Variants of a minibinder against a bacterial AAA domain-containing protein

The starting design is a 73-residue minibinder that rests an N-terminal loop and two helices against its target, a bacterial AAA domain-containing protein.

Target sequence: MRIISVCNQKGGCGKTTTVINVAAGLAKLGQRVLVVDLDSQCNATTGLGIDTSEIEKSVFELLVEPKKTNLEDVILETQYENLHIAPASIELSEFESRMAGEIGRENRLKKALLPLHSLYDFIILDTPPSLGLLSVNALNAANEVQIALQAHPFAFDGLNLLLETISLIKEELNPKLKITGLVVTMFDSRTKLSREIVDKVMNIELLSNCVFKTCIRQNVKLAEAVKARKSVLTYDPSCTGAEDYLSLSKEICLQNISQITPDVTANKNIETTVE

Starting design: SRRKVNFADFAKSFARNTYERVLAAIAAGVERLSPALLDRIRGAFVAFERDGDQFDDEERAIIRFLREALRAQ

Folding the sequences together gives this model.
């Protein structure tokens, strides 16, 4: 079972679109997929067709009241076969203040996911862009980090801070944590900027071996699909966004990560290898 | 629309899907199952240990078949 935290270096970098459409793509390929929405904005939850007003128990209750809340009480079916969700709620914005002074607050998600090992092929964590206690819980529970990087003039802004945080979590809490993928989003092959972003990432030693061959092309259908509360794979299956996310999902499926012994030294000097 | 997952039914469906994938690999003349498929077989065993009292005779036969397929590796 692979537990993947999907991260970006800042908000607006296609993180939630990547979570929704990779999860739907993996499920379409016959994988059993759970999305865990840790973002208080609930965008993955609503994007997978869940009405947040009808949620009785969310990820918030799971993390705050673990003795009264089982993950099985939180998990919902989506409209997609093989794709389930543990939904977010707006109360997740209060998680860190609610957990103030609690011993083991960094381990809440990790413990909640332990019983699910046999039930899912993939657990996809929609990690909030803030570097607070929710992000610590996500990175501590995950086996893998996959980064959504927007093809943008400021694409590398905040990347160093993200890499430093991953390194710290790996050293202090989760030695098996590994960066296994980076996808360039909003890609336009006609621009020098998009090509330069890809070339620059390929020259970052820490990241060069995990850059996906698939890029996600810029396409308005991706945003339209989220607003329609659907994966782009069903919203517009013939568009470039649908093609790209299915290709990315195939690439993720073919990764041979579960057999690789964690190399702790590979992440130790993240900040010394990033410009 | 809110629908809770029936984990026993999910476990049975997982075992059946895994069985069909193993049969397809054998029919294709594959001598060594992929690491991903071997992990699914092991996942079907853990799911059976959890919910196996709800498996019918056909589903139990699937688990026995998967045990033999794993031994042959």

The binder's loop runs along target Ile75, Leu76 and Glu77. From helix 1, Phe7, Phe10 and Phe14 cover a surface that includes target Arg32, Ile75, His84, Leu119 and Tyr120. From helix 2, Arg40 and Arg50 form salt bridges with target Asp121 and Glu72, respectively. All structures and effects on binding are computed, so they are plausible estimates rather than measurements.

1. F7L/R21K alters helix 1, where Phe7 lies against target Glu72, Ile75 and Leu119, and Arg21 hydrogen-bonds to the backbone of target Gly30. If we introduce this pair, we see looser predicted binding, and the starting design remains the working design. The variant cannot be placed reliably, though leucine may fill the hydrophobic site less well than a ring.

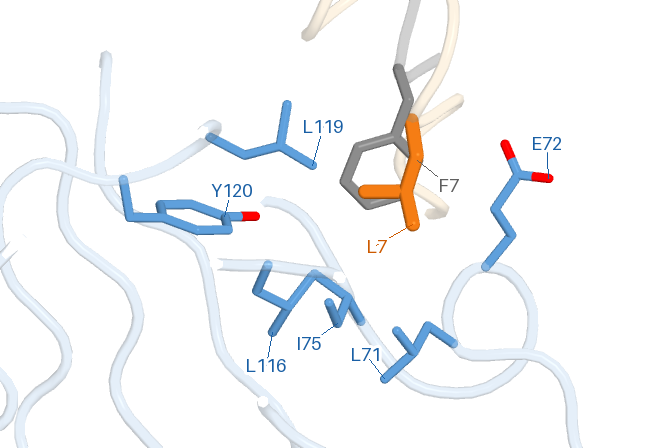
F7L beside target Glu72, Ile75 and Leu119, with the old side chain gray, the new one orange and target residues blue. The close-ups each come from a single predicted structure, whose polar contacts are dashed; a bond that most other predictions lack is treated as absent in the text.

2. K4Y/D51Y replaces loop residue Lys4, which only grazes target Asp73 and Ile75 to Glu77, and helix 2 residue Asp51, which has no stable contact. The prediction: a better binder, which becomes the working design. Tyr4 lies on target Asp73, Val74 and Leu76, Tyr51 hydrogen-bonds to target Glu72, and binder Val5 pairs its backbone with target Ile75. A better-seated loop and less negative charge near an acidic surface may outweigh the hydrogen bonds lost by binder Ser13 and Arg21.

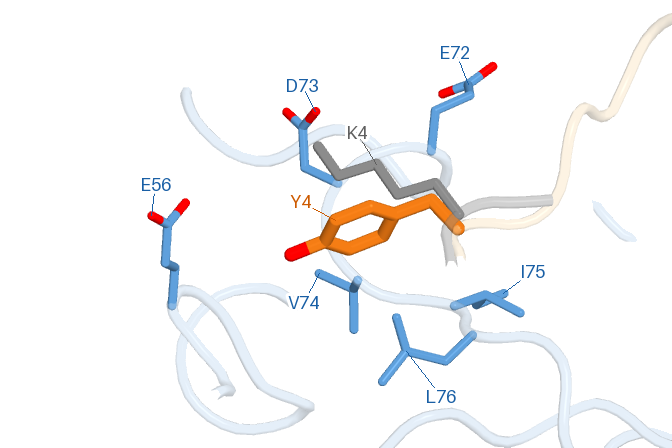
K4Y beside target Asp73, Val74 and Leu76.

3. Y4H/F7R changes Tyr4, on target Asp73, Val74 and Leu76, and Phe7, now among target Leu71, Glu72, Ile75, Leu116 and Tyr120. The variant's modelled grip loosens greatly. No reliable placement emerges, but burying a charge in the largely nonpolar site of Phe7 is probably costly.

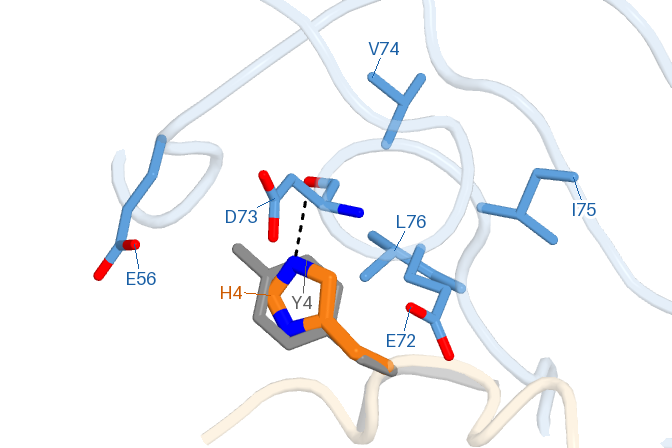
Y4H beside target Asp73, Val74 and Leu76.

4. R40N/Y51S replaces Arg40, salt-bridged to target Asp121, and Tyr51, hydrogen-bonded to target Glu72. With these mutations, we expect looser binding. Asn40 hardly reaches Asp121, Ser51 has no lasting partner, and the binder shifts, drawing Phe7 off target Leu71 and Tyr120. Losing either polar link could be responsible.

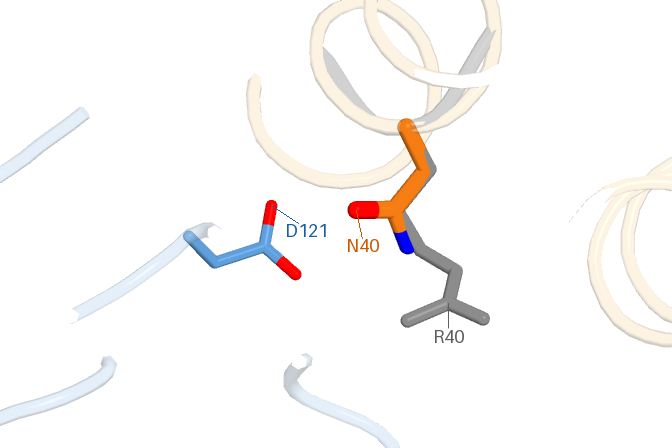
R40N near target Asp121, with the old binder overlaid on the new pose.

5. G43R adds a side chain in helix 2, where Gly43 only brushes target Ser118. The computed result: a better binder, and the mutation is carried forward. Arg43 rests on Ser118, hydrogen-bonds to the backbone of target Tyr120 and forms a salt bridge with target Asp121. Its length and charge appear to suit this acidic edge of the site.

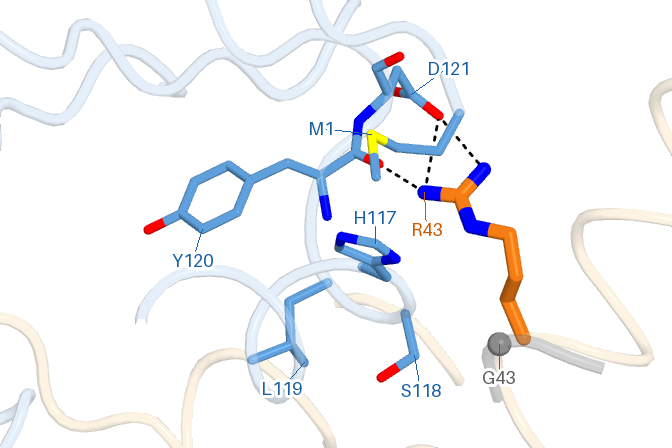
G43R beside target Ser118, Tyr120 and Asp121.

6. F14D/R43N changes Phe14, which leans on target Arg32, and Arg43, which engages target Ser118, Tyr120 and Asp121. The predicted grip on the target loosens. Asp14 gains a salt bridge with Arg32 and Asn43 hydrogen-bonds to Ser118, but these apparently do not make up for the arginine's links to Tyr120 and Asp121.

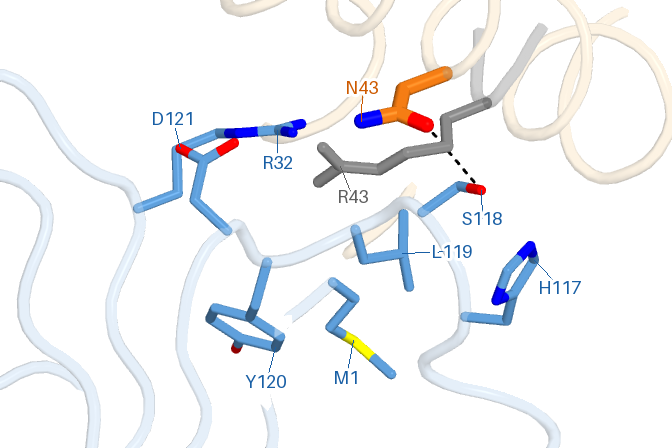
R43N beside target Ser118, Tyr120 and Asp121.

7. F10H/F14G replaces Phe10, which contacts target Arg32, His84, Leu119 and Tyr120, and Phe14, also on Arg32. If we introduce both, we see tighter modelled binding, and both join the working design. His10 keeps those neighbours and adds a hydrogen bond to the Leu119 backbone, while Gly14 scarcely meets Arg32. Binder Arg21 regains target Gly30, and binder Tyr51 settles on Leu119. The new polar contacts may explain the gain, though neither mutation is tested alone.

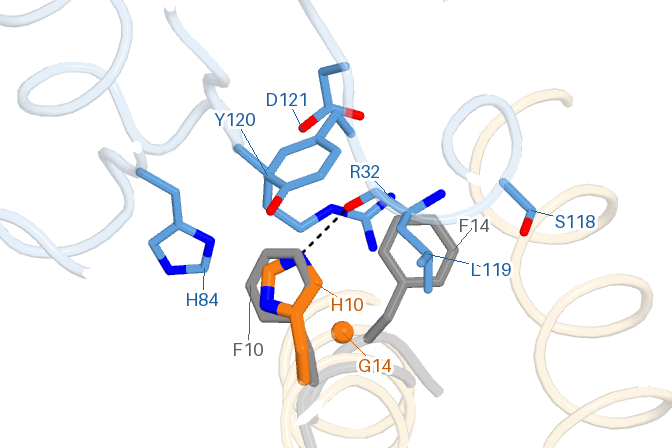
F10H/F14G beside target Arg32, His84, Leu119 and Tyr120.

8. R2S/A47Y alters loop residue Arg2, which bonds to the backbone of target Gly49 and lies along Ile50 and Leu76, and helix 2 residue Ala47, which skims target Ser118 and Leu119. The prediction: a much worse binder. Ser2 keeps only Leu76. Tyr47 engages target Arg32, Ser118 and Leu119, but binder Tyr51 leaves Leu119 and binder Arg43 leaves target Met1. Weaker loop anchoring and crowding under helix 2 may both contribute.

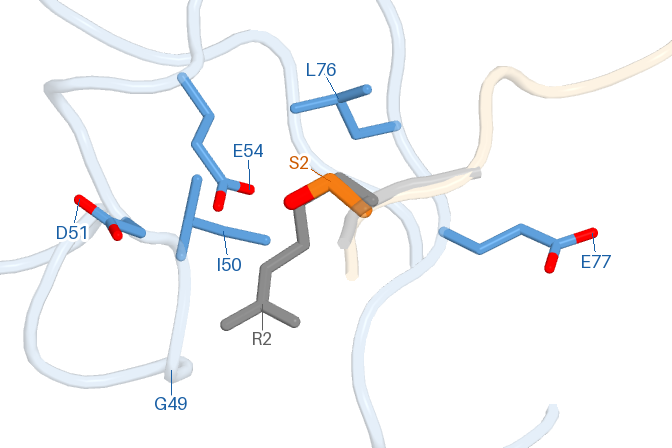
R2S beside target Gly49, Ile50 and Leu76.

9. Y4Q/P35I changes Tyr4, on target Asp73, Val74 and Leu76, and Pro35, a helix 2 residue without stable target contacts. The variant's computed grip loosens. Gln4 touches the target only lightly and Ile35 finds no partner, suggesting that the lost ring matters, although an effect on the helix is possible.

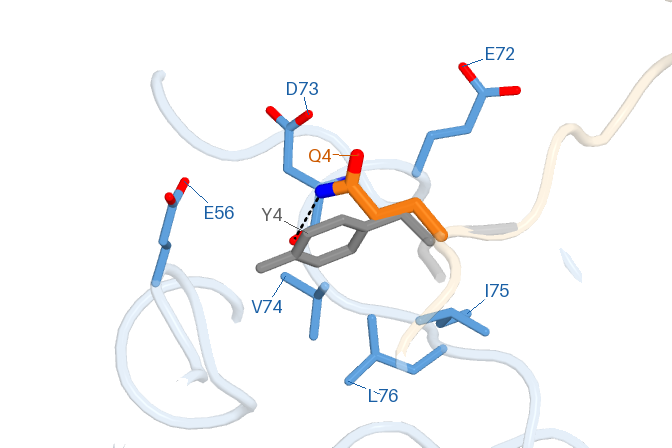
Y4Q beside target Asp73, Val74 and Leu76.

10. Y4F/R50F removes the hydroxyl from Tyr4, on that same patch, and replaces Arg50, now only just touching target Pro115. Introducing these gives looser predicted binding. Phe4 keeps the tyrosine's partners, Phe50 holds none, and binder Phe7 loses target Tyr120. The contacts do not settle whether the hydroxyl or the charge is missed.

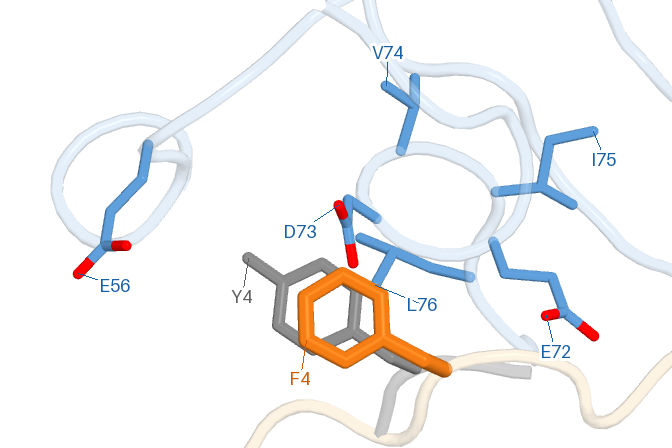
Y4F beside target Asp73, Val74 and Leu76.

11. D39T/R40L alters helix 2, where Asp39 hydrogen-bonds to the backbone of target Met1, and Arg40 lies against target Arg32 and pairs with target Asp121. The modelled outcome: a far worse binder. Neither new residue holds a contact, and binder Arg21 loses target Gly30. Dismantling this polar network probably costs more than easing repulsion from Arg32 returns.

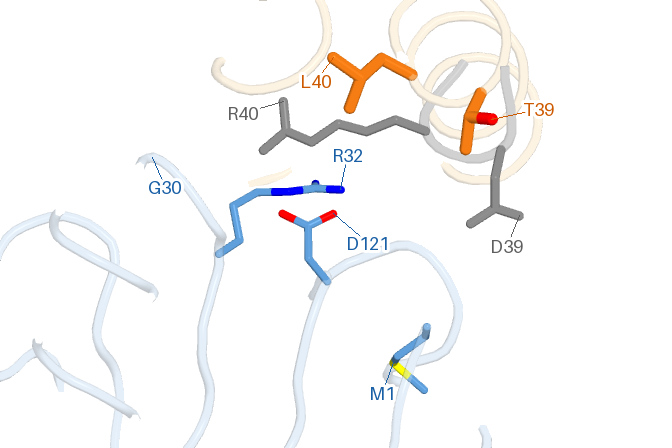
D39T/R40L beside target Met1, Arg32 and Asp121.

12. R2F/F7D replaces Arg2, on target Gly49, Ile50 and Leu76, and Phe7, in the site around target Ile75 and Leu119. The expected grip loosens sharply. With no dependable pose the reason is uncertain, but a small, charged aspartate seems ill suited to that hydrophobic site.

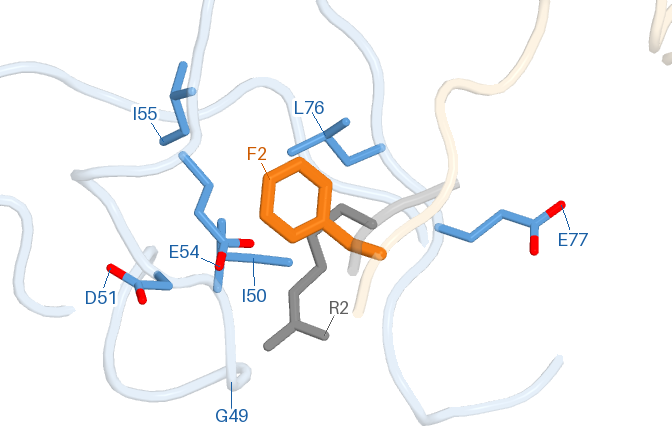
R2F beside target Gly49, Ile50 and Leu76.

13. A11M/A47T enlarges Ala11 in helix 1, which grazes target Leu119, and Ala47, which grazes target Ser118 and Leu119. If we introduce both, we see much looser computed binding. Met11 presses on Leu119 and Thr47 on Ser118, yet binder Phe7 loses target Tyr120 and binder Tyr51 loses Leu119. The added bulk may prop the helices away from their best fit.

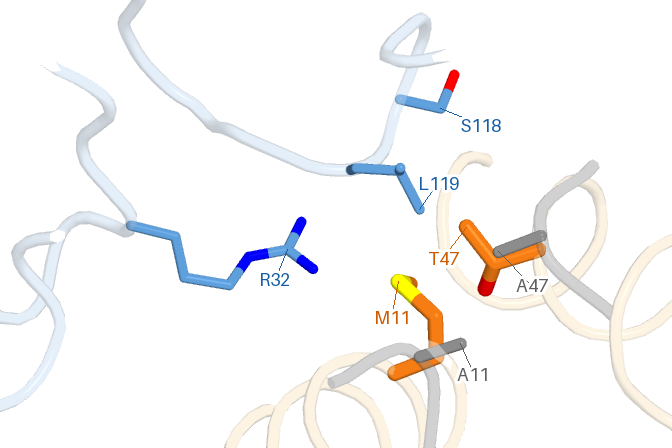
A11M/A47T beside target Arg32, Ser118 and Leu119.

14. R40H/V46S changes Arg40, partner of target Arg32 and Asp121, and Val46, which sits on target Ser118 from helix 2. The prediction: a worse binder. Both replacements make only glancing contact, while binder Arg21 and Arg43 lose target Gly30 and Met1, respectively. Histidine likely lacks the reach and charge for the salt bridge, and serine offers less packing surface.

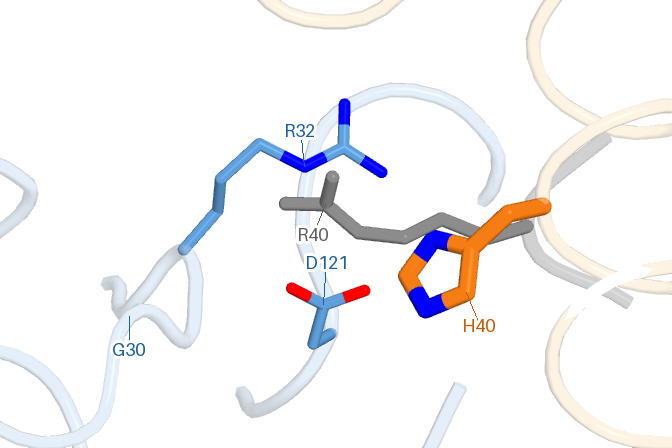
R40H beside target Gly30, Arg32 and Asp121.

15. R21L/P35R replaces Arg21, bonded to the backbone of target Gly30, and Pro35, which has no lasting contact. The variant's modelled grip loosens. Neither Leu21 nor Arg35 engages the target, so the lost hydrogen bond is a plausible cause, though removing the proline may also matter.

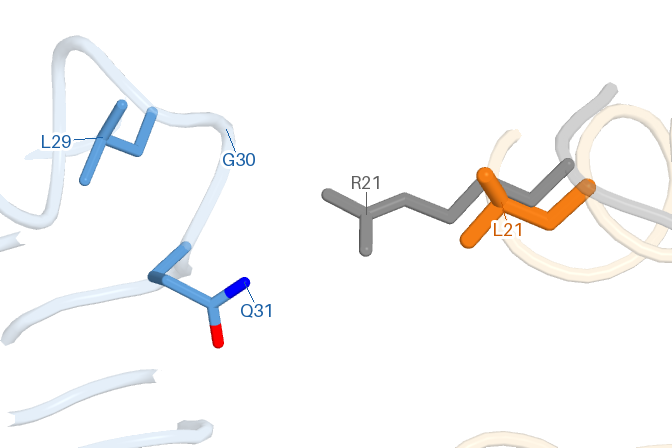
R21L beside target Leu29, Gly30 and Gln31.

16. F7Y adds a hydroxyl to Phe7, which sits among target Leu71, Glu72, Ile75, Leu116, Leu119 and Tyr120. With this mutation, predicted binding holds about steady, and the working design keeps Phe7. Tyr7 retains most of the packing and hydrogen-bonds to Tyr120, but it loses Leu71, and binder His10 comes off Tyr120. These changes may roughly cancel.

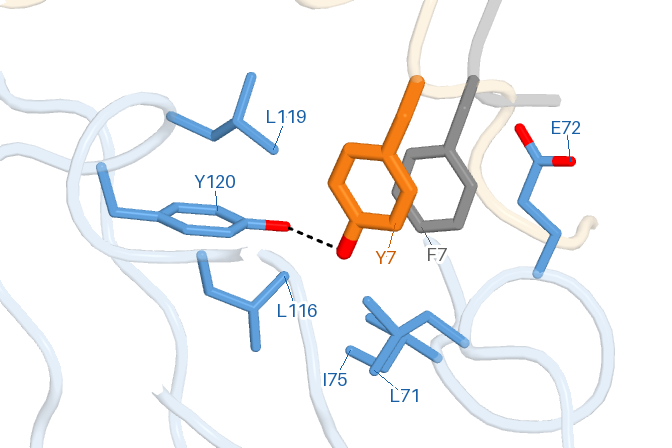
F7Y beside target Leu71, Ile75, Leu119 and Tyr120.

17. A36S alters Ala36, a helix 2 residue with no stable target contact. The computed result: essentially no change in binding, and the mutation is not retained. Ser36 likewise finds no partner, as would fit a position outside the interface.

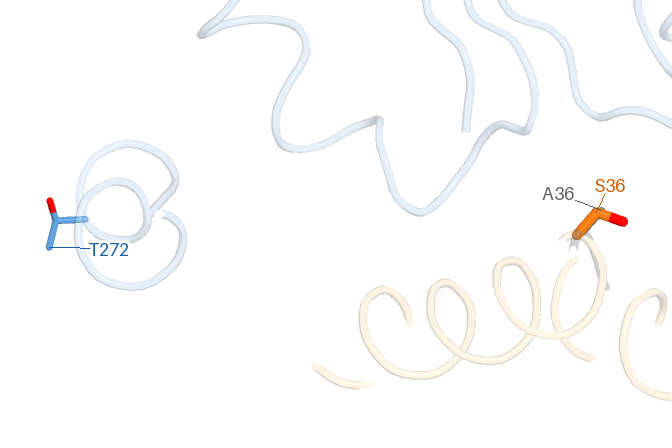
A36S shown with target Thr272.

The best design overall is variant 7, which carries K4Y/F10H/F14G/G43R/D51Y. It is predicted to bind far better than the starting design, and its interface is modelled with confidence.

Final design: SRRYVNFADHAKSGARNTYERVLAAIAAGVERLSPALLDRIRRAFVAFERYGDQFDDEERAIIRFLREALRAQ

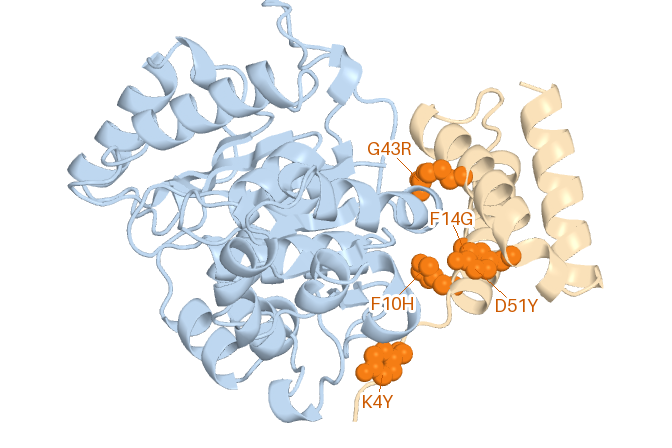
The final complex, with the target pale blue, the binder pale orange and the side chains that differ from the start as orange spheres.

The predictions favor a binder that covers the hydrophobic surface around target Ile75, Leu116, Leu119 and Tyr120 and secures its edges with polar contacts. At the centre, this means phenylalanine or tyrosine at binder position 7 and a ring at 10, where hydrogen-bonding histidine does well together with glycine at 14. In the loop, binder Arg3 and Val5 pair their backbones with target Glu77 and Ile75, supported by a long arginine at 2 and a tyrosine at 4. On the helices, the favored residues are arginines at 40 and 43 for target Asp121, Arg21 and Asp39 for exposed target backbone, and Val46 and Tyr51 for packing on target Ser118 and Leu119.

The predictions disfavor charged or smaller side chains at binder position 7, added bulk at 11 and 47, and shorter replacements for the interface arginines. Most of these preferences rest on paired mutations and remain inferences, whereas the benefit of Arg43 and the tolerance of Tyr7 are each modelled in isolation.